Designing a nanobody against the Act minimal PKS acyl carrier protein

How does a binder grip a small, acidic protein? The site here, on the Act minimal PKS acyl carrier protein from Actinomycetes, is mostly helical and mixes carboxylates and amides with hydrophobic side chains. Covering its polar groups strips away their water, so a binder must supply replacement hydrogen bonds while also fitting the nonpolar patches. All structures and binding effects below come from calculation, not experiment.

Target sequence: MAVITLHDLAGVLTECAGADEDVVLTSESLDVTFTDLGYDSLALLETAATVQQRYGVTLSDDEVSEITTPREFLDLVNQSAVQAA

Starting nanobody (VHH): DVQLVESGGGLVHPGGSLRLSCAASGRTDDLSMMGWFRQAPGKDREFVAAIGWLLGRIYYADSVQGRFTISRDNDKNSVYLQMNSLKPEDTAVYYCAALVMIVDDDLVHYEEYWGRGTQVTVSS

A model of the two together, with the target as the first chain:
């Protein structure tokens, strides 16, 4: 499973959240909460479901509820993919 | 750079227990995951256990599930492996490993770091 990037996450957020404009995530937004970036919990839940399906990873509802920042999201998803080795 | 130092290895009888420790130092702000691999003589290095650094998600190899417990202490940048019900096939050099998230502009990749290893021997 390939490592997802900030660009990949931004794309899924755009698909699921219906953001006002194109979503751009950078190293500067890595530790900014999704709420502060303008996304509600429903958009985040849909994004998590889409990532699980698209990248073949499994995230529990409890884990998804703990995610607050793009860094936490990327780590959780990419860690799940790496452990398949 | 991250430096990893393992401790806690030794000789133990079958059915016994050992607790391994690994302390990380250096550039640890972006730790993503820490864990343990092992390598028996003449075999490939194999995954044992890992723990996600931020959210604490735990992973075990099937061969150790139910016998080994990984835990962490984020304040000490340390990871621990409690090894119970040890068997002769657990004999190996155990390596601490860490993944560090590197973000370069909008690109994400992971750098891996390894300790020197600590010997665990399970023998009558």
């Amino acid at each position: 499973m390939a490592v997802i990037t900030l660009h990949d996450l931004a794309g899924v957020l755009t698909e699921c959240a219906g953001a006002d404009e194109d979503v751009v995530l950078t190293s500067e937004s890595l530790d900014v909460t999704f709420t502060d970036l303008g996304y509600d919990s429903l958009a985040l839940l849909e994004t998590a479901a889409t990532v699980q399906q698209r990248y073949g990873v499994t995230l529990s509802d409890d884990e998804v509820s703990e995610i607050t920042t793009p860094r936490e999201f990327l780590d959780l998803v990419n860690q799940s993919a790496v452990q398949a080795a | 750079d991250v430096q990893l130092v393992e401790s806690g290895g030794g000789l133990v009888h079958p059915g016994g227990s050992l607790r391994l420790s690994c302390a990380a130092s250096g550039r640890t702000d972006d730790l993503s995951m820490m864990g343990w691999f092992r390598q028996a003589p003449g075999k490939d290095r194999e995954f044992v256990a890992a723990i996600g650094w931020l959210l604490g998600r735990i992973y075990y190899a099937d061969s150790v599930q139910g016998r080994f417990t990984i835990s962490r202490d984020n304040d000490k940048n340390s990871v621990y492996l409690q090894m119970n019900s040890l068997k002769p096939e657990d004999t190996a050099v155990y390596y601490c490993a860490a993944l560090v998230m590197i973000v370069d502009d909008d690109l994400v990749h992971y750098e891996e770091y390894w300790g020197r290893g600590t010997q665990v021997t399970v023998s009558s």

Residues are numbered sequentially along each chain, not by an antibody scheme. Every mutation is in the nanobody, whose binding loops are CDR1, CDR2 and CDR3. Each design is made from and compared with the reference, the best design so far. The first reference is the starting nanobody, which has no reliably modelled position on the target.

What does M101E + D104I, in CDR3, do to the starting nanobody?

Result: Predicted affinity decreases. One acid is added and another gives way to a hydrophobic side chain, but neither version docks convincingly, so contacts cannot explain the difference.

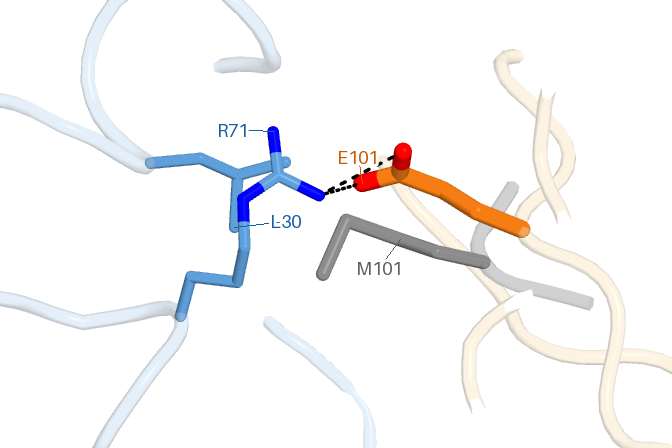
M101E near target Leu30 and Arg71, with the old binder laid onto the new pose; in close-ups the old side chain is gray, the new one orange and target residues blue. These views use one predicted model apiece and draw its polar contacts as dashes; some don't hold up in repeat predictions, and the text doesn't count them.

How does D106N + Y110R, also in CDR3, compare?

Result: It is predicted to bind worse. Removing an acid and trading an aromatic ring for arginine might seem to suit an acidic target, yet the placement stays uncertain and offers no structural explanation.

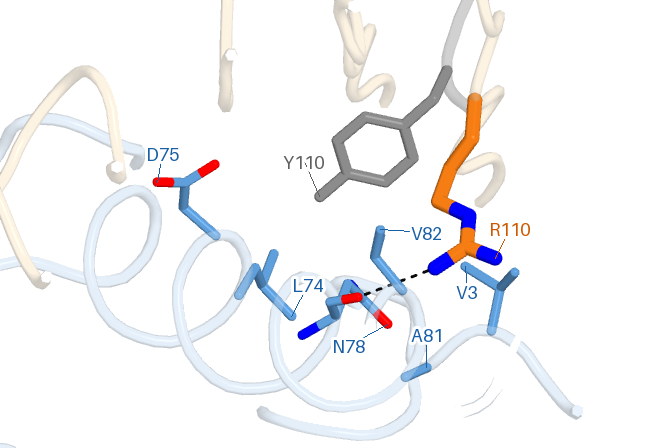
Y110R with target Val3, Leu74, Asp75 and Asn78.

What happens with the CDR3 pair M101E + D106G?

Result: This design scores below the reference in the prediction. Glycine makes the loop more flexible and glutamate puts charge in place of a nonpolar side chain, but there are still no dependable contacts to interpret.

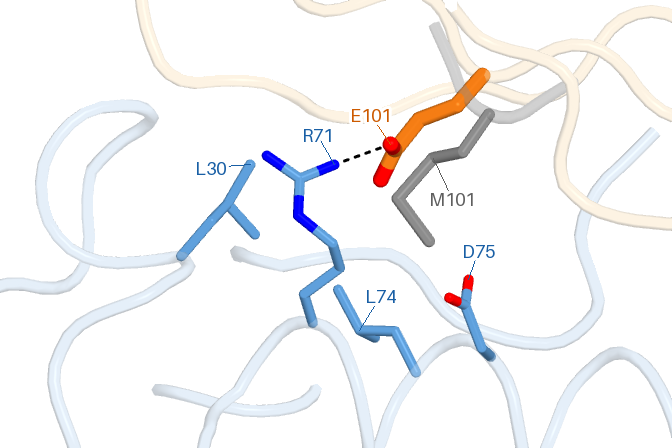
M101E with target Leu30, Arg71, Leu74 and Asp75.

What is the effect of G52F + R57G in CDR2?

Result: Predicted affinity falls. The loop gains a bulky ring and loses a positive charge, and with no settled binding mode the cause remains open.

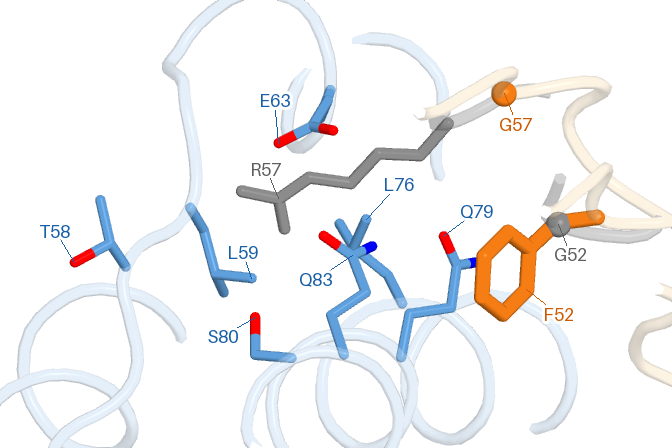
G52F + R57G with target Glu63, Leu76, Gln79 and Ser80.

How does L107D + H109S, in CDR3, fare?

Result: Predicted affinity increases, and this design becomes the reference. A credible complex now appears, although neither binder Asp107 nor Ser109 holds a steady contact with the target. The smaller, polar pair may act indirectly, through the shape of the loop.

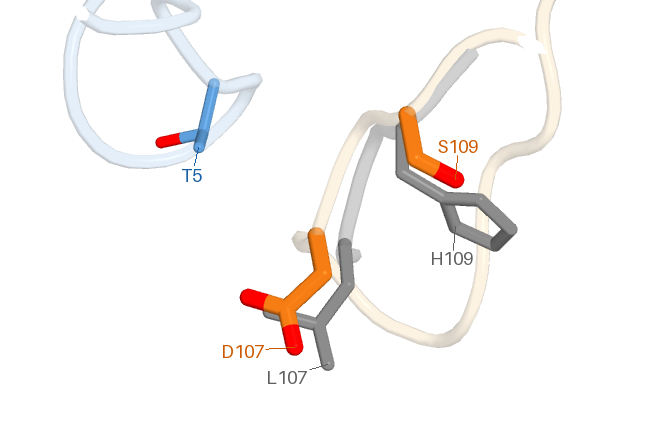
L107D + H109S near target Thr5.

What follows from S32R + R57K, in CDR1 and CDR2?

Result: Predicted affinity falls sharply, and the complex becomes uncertain. In the reference, binder Ser32 hydrogen-bonds to target Asp75 and Gln79, also reaching Gln79 through its backbone. Binder Arg57 forms a salt bridge with target Glu63 and a hydrogen bond to Ser80. Arginine may be too long for the serine's place, and lysine keeps the charge at 57 but offers fewer hydrogen-bond donors. Either could be responsible.

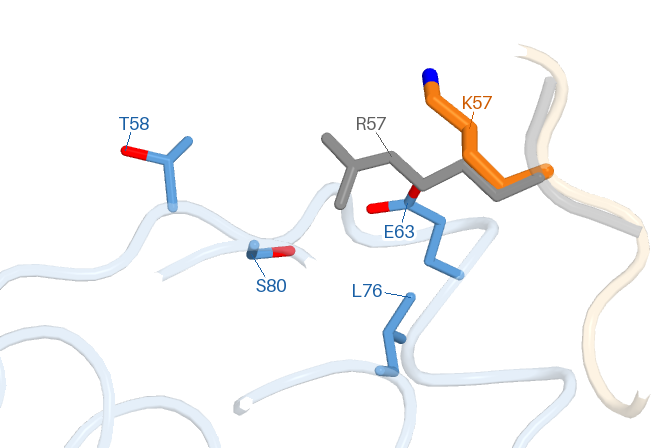
R57K, with the variant laid onto the earlier design's pose, near target Glu63, Leu76 and Ser80.

What about S32I + D105N, in CDR1 and CDR3?

Result: The design is predicted to bind far worse and no longer docks reliably. Binder Asp105 only grazes target Leu6 and Ser27 in the reference, so suspicion falls on position 32, where isoleucine has no hydroxyl to offer target Asp75 and Gln79.

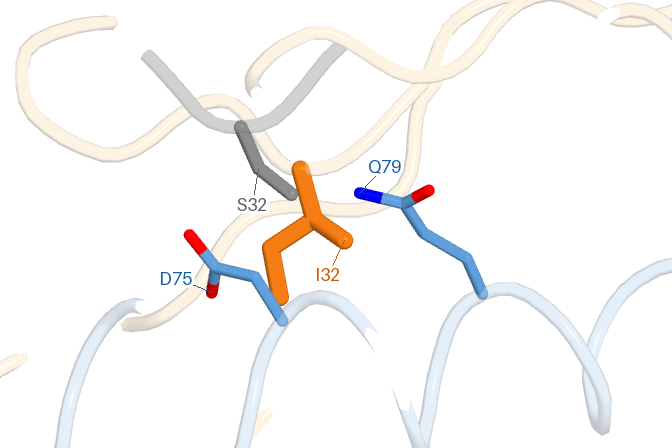
S32I with target Asp75 and Gln79.

How does Y59I + D106N, in CDR2 and CDR3, compare with the reference?

Result: Predicted affinity is essentially unchanged, and the reference stays. Binder Ile59 rests against target Gln83 as the tyrosine does. Binder Asn106 only brushes the target, losing the aspartate's backbone hydrogen bond to Leu6 and its packing against His7. Elsewhere, binder Leu99 gains contact with target Val82 and binder Ser32 loses a hydrogen bond to Gln79, so gains and losses may offset each other.

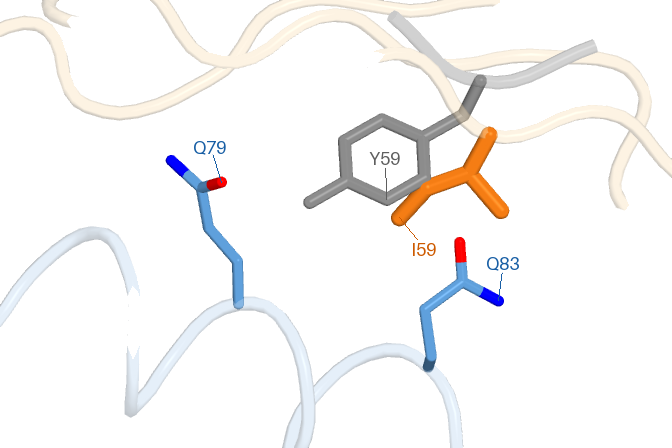
Y59I with target Gln79 and Gln83.

What does G52R + L54F do in CDR2?

Result: It comes out behind in the prediction, without a trustworthy placement. In the reference, binder Gly52 lies just within reach of target Gln79, and binder Leu54 sits against target Arg71, Glu72 and Asp75. Both replacements add bulk, which may crowd the loop against this helix.

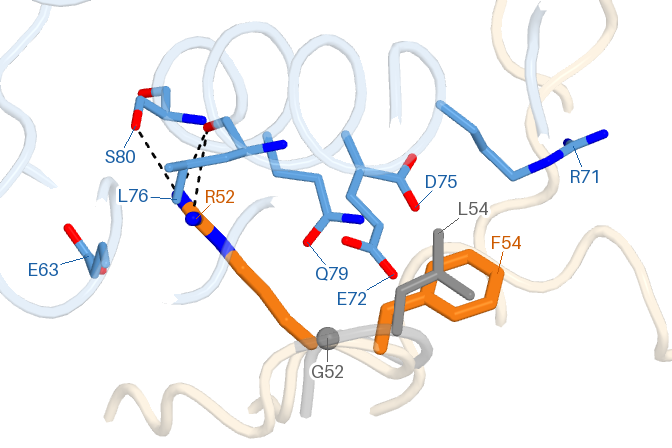
G52R + L54F with target Arg71, Glu72, Asp75 and Gln79.

What happens when M101E + D107S alters CDR3?

Result: Predicted affinity decreases and the docking turns unreliable. Binder Met101 lies against target Arg71, Leu74 and Asp75. Glutamate could pair with the arginine, but would also bring charge close to the leucine and aspartate. That may be unfavorable, though the loss of binder Asp107, which has no steady contact here, could also matter.

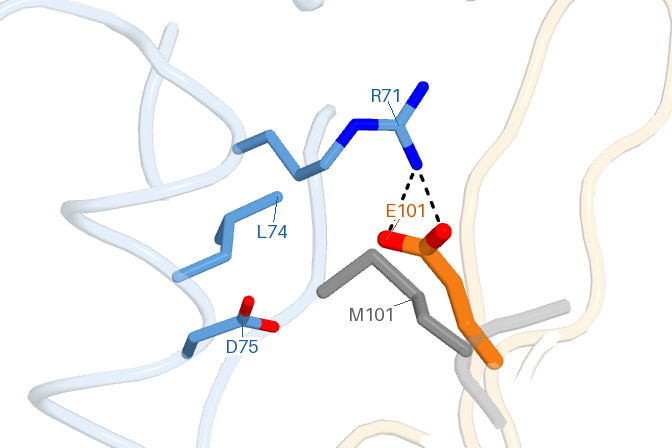
M101E with target Arg71, Leu74 and Asp75.

Where does D29F + L54S, in CDR1 and CDR2, land?

Result: It comes out about level in the prediction and is not carried forward. Binder position 29 makes no lasting contact as either residue. Binder Ser54 trades leucine's packing against target Arg71, Glu72 and Asp75 for a hydrogen bond to Asp75, apparently an even exchange on this charged surface.

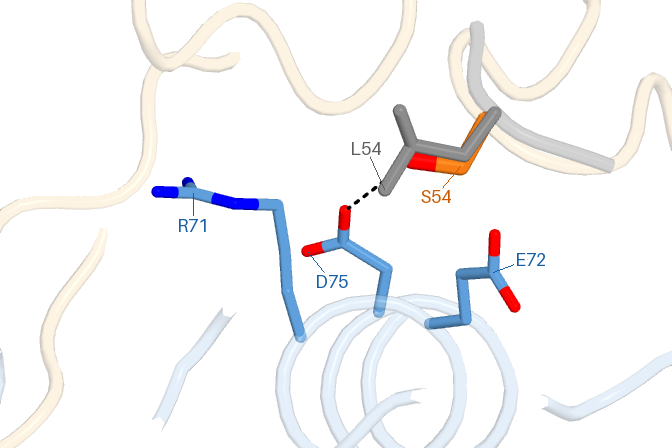
L54S with target Arg71, Glu72 and Asp75.

How does L31D + L55D, in CDR1 and CDR2, perform?

Result: It is predicted to bind worse, and its position on the target becomes doubtful. In the reference, binder Leu31 skims target Asp75, while binder Leu55 packs against target Glu72 and Leu76. The new aspartates probably sacrifice that packing and meet repulsion from the target's acids.

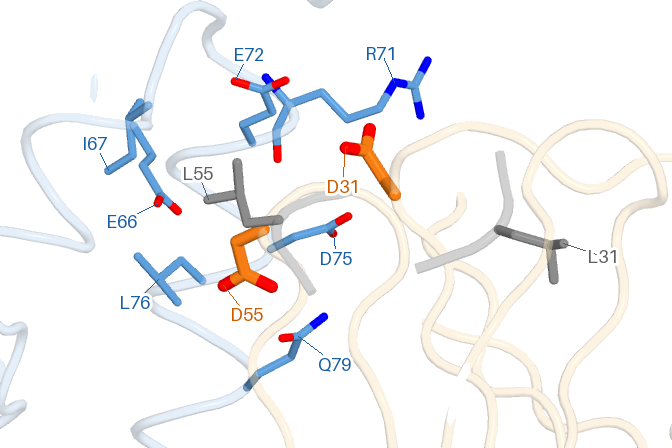
L31D + L55D, with the variant laid onto the earlier design's pose, near target Glu72, Asp75 and Leu76.

What is the effect of V103D + D105G in CDR3?

Result: Predicted affinity rises substantially, making this the new reference. Binder Asp103 hydrogen-bonds to target Ser27, replacing valine's packing against Ser27 and Leu30. Binder Gly105 gives up the aspartate's faint contacts and may let the loop bend more easily.

The wider interface shifts too. Binder Met33 and framework Phe37 now touch target Val82, and binder Arg57 gains a salt bridge to target Glu66. Lost are the links from binder Leu55, Arg57 and Tyr110 to target Leu76, Ser80 and Asn78, respectively, the first a packing contact and the others hydrogen bonds. Neither mutation can be credited alone.

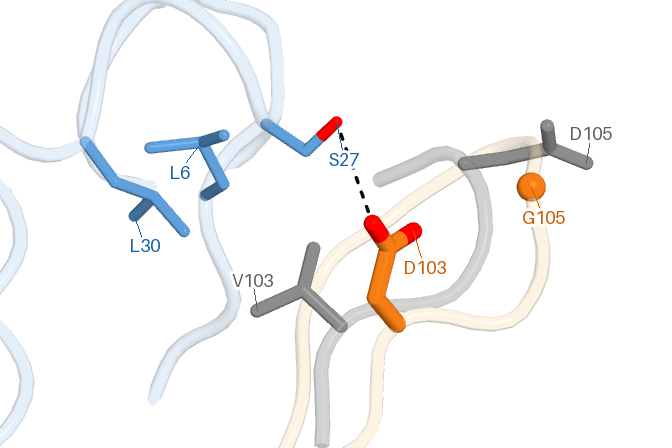
V103D + D105G with target Leu6, Ser27 and Leu30.

What does D107E + V108A do to CDR3?

Result: Despite the mild-looking chemistry, the design scores far below the reference in the prediction, with no dependable complex. In the current reference, binder Asp107 hydrogen-bonds to the side chains of target Thr5 and His7 and the backbone of Leu6 and His7. Binder Val108 makes a backbone-to-backbone hydrogen bond with target Leu6 and nestles against Leu6, Ser27 and Leu30. Glutamate may overshoot those polar partners, while alanine would leave the patch underfilled.

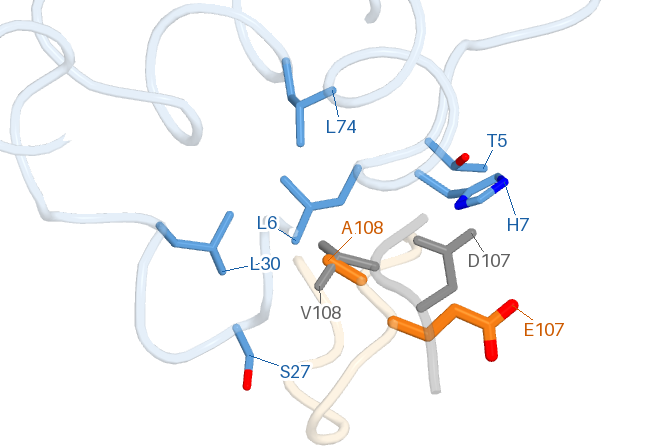
D107E + V108A with target Thr5, Leu6, His7, Ser27 and Leu30.

How does M33L + E112W, in CDR1 and CDR3, compare?

Result: It comes out ahead in the prediction and takes over as the reference. Binder Trp112 covers target Met1 and Val82, where glutamate reaches only Met1; a large ring plausibly suits these nonpolar partners better than a charge. Binder Leu33 keeps methionine's contact with target Gln79 but releases Val82.

Around them, binder Phe37 switches from target Val82 to Met1, binder Phe47 picks up Val82, and binder Tyr59 gains a hydrogen bond to Gln79. Binder Asp30 loses its salt bridge to target Arg71, and binder Leu99 its contact with Gln79. The gain belongs to the pair.

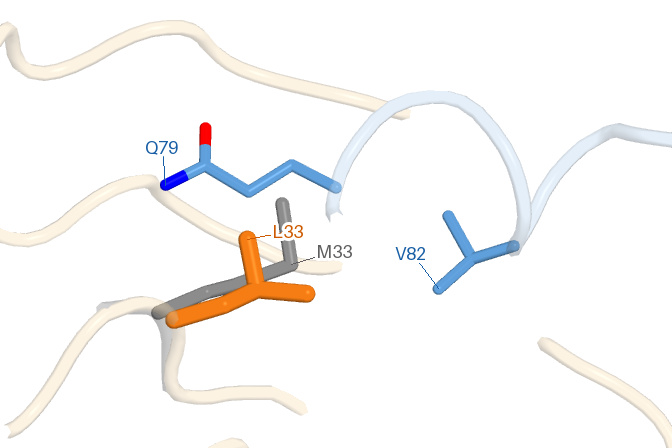
M33L with target Gln79 and Val82.

What happens with S32L + V108F, in CDR1 and CDR3?

Result: Predicted affinity drops steeply, and the binder has no secure placement. Leucine cannot make the side-chain hydrogen bonds of binder Ser32 to target Asp75 and Gln79, and phenylalanine may be too large for valine's place beside target Leu6 and Leu30. Every replacement tried at 32 or 108 fares badly, though always alongside another mutation.

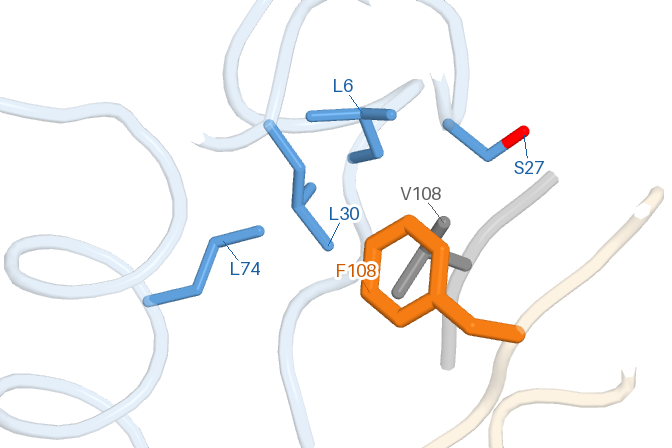
V108F with target Leu6, Ser27, Leu30 and Leu74.

How does the CDR3 pair D107Y + Y110L fare?

Result: It is predicted to bind much worse, again without a convincing complex. Binder Tyr110 lies against target Val3, Leu74 and Asn78 and hydrogen-bonds to both the side chain and backbone of Asp75. Leucine offers neither ring nor hydroxyl, and a tyrosine at 107 probably cannot reproduce aspartate's compact network around target Thr5 and His7.

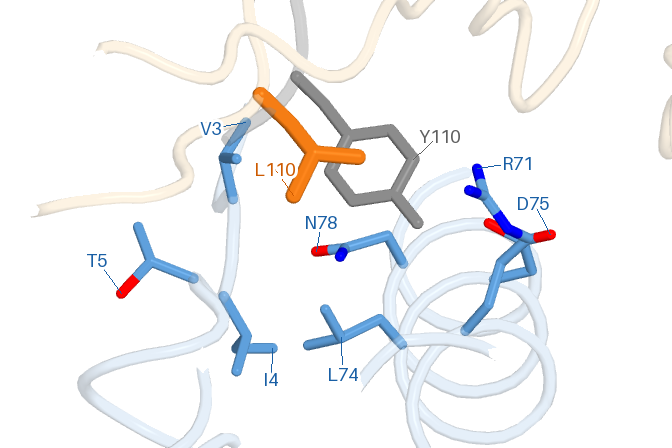
Y110L with target Val3, Leu74, Asp75 and Asn78.

What follows from L54Q + W112I, in CDR2 and CDR3?

Result: Predicted affinity decreases greatly, although a complex is still modelled. Binder Ile112 retains target Met1 but misses Val82. Binder Phe37 shifts from Met1 back to Val82, Phe47 loses Val82, and Tyr59 stops packing against target Gln79. New contacts from binder Leu99 to target Gln79 and binder Tyr110 to target Asp75 apparently do not compensate. Position 54 is marginal with either leucine or glutamine here, so losing the tryptophan is the likelier cause.

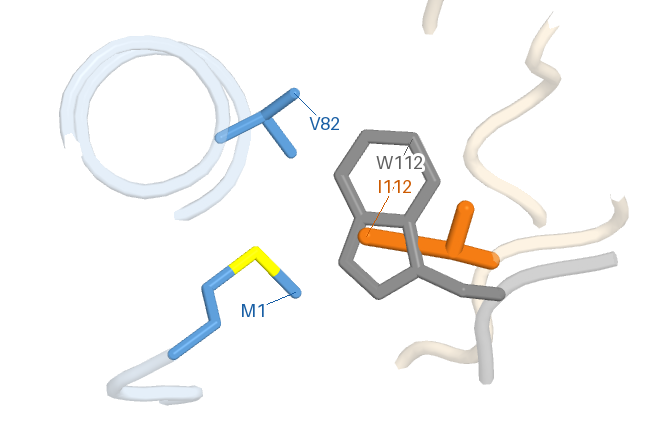
W112I with target Met1 and Val82.

The best design overall carries L107D + H109S, V103D + D105G and M33L + E112W. It is predicted to bind far better than the starting nanobody, with a confidently modelled interface.

Final sequence: DVQLVESGGGLVHPGGSLRLSCAASGRTDDLSLMGWFRQAPGKDREFVAAIGWLLGRIYYADSVQGRFTISRDNDKNSVYLQMNSLKPEDTAVYYCAALVMIDDGDDVSYEWYWGRGTQVTVSS

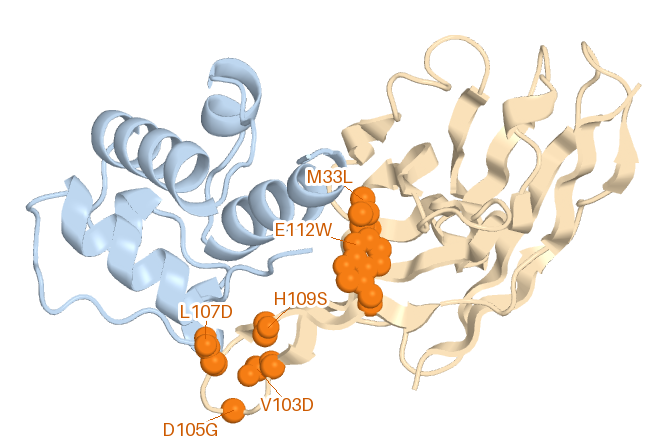
The whole final complex, with the target pale blue, the binder pale orange and side chains that differ from the start as orange spheres.

What does this target want from a binder? The predictions favor short polar side chains at its hydrogen-bonding sites: binder Ser32 for target Asp75 and Gln79, binder Asp107 for target Thr5 and His7, and binder Asp103 for target Ser27. They favor hydrophobic groups of matching size, with binder Val108 against target Leu6 and Leu30, and binder Trp112, flanked by framework Phe37 and Phe47, over target Met1 and Val82. Binder Tyr110 supplies both packing and hydrogen bonds around target Leu74 and Asp75, while binder Arg57 supplies a positive charge for target Glu66. Binder positions 29 and 59 appear more tolerant, and 54 accepts serine.

The predictions argue against bulk at binder position 32, lengthening Asp107, resizing Val108, removing the rings at 110 and 112, and placing acids at 31, 55 or 101, near the target's own carboxylates. Because every mutation is tested in a pair, these preferences for individual positions remain inferences.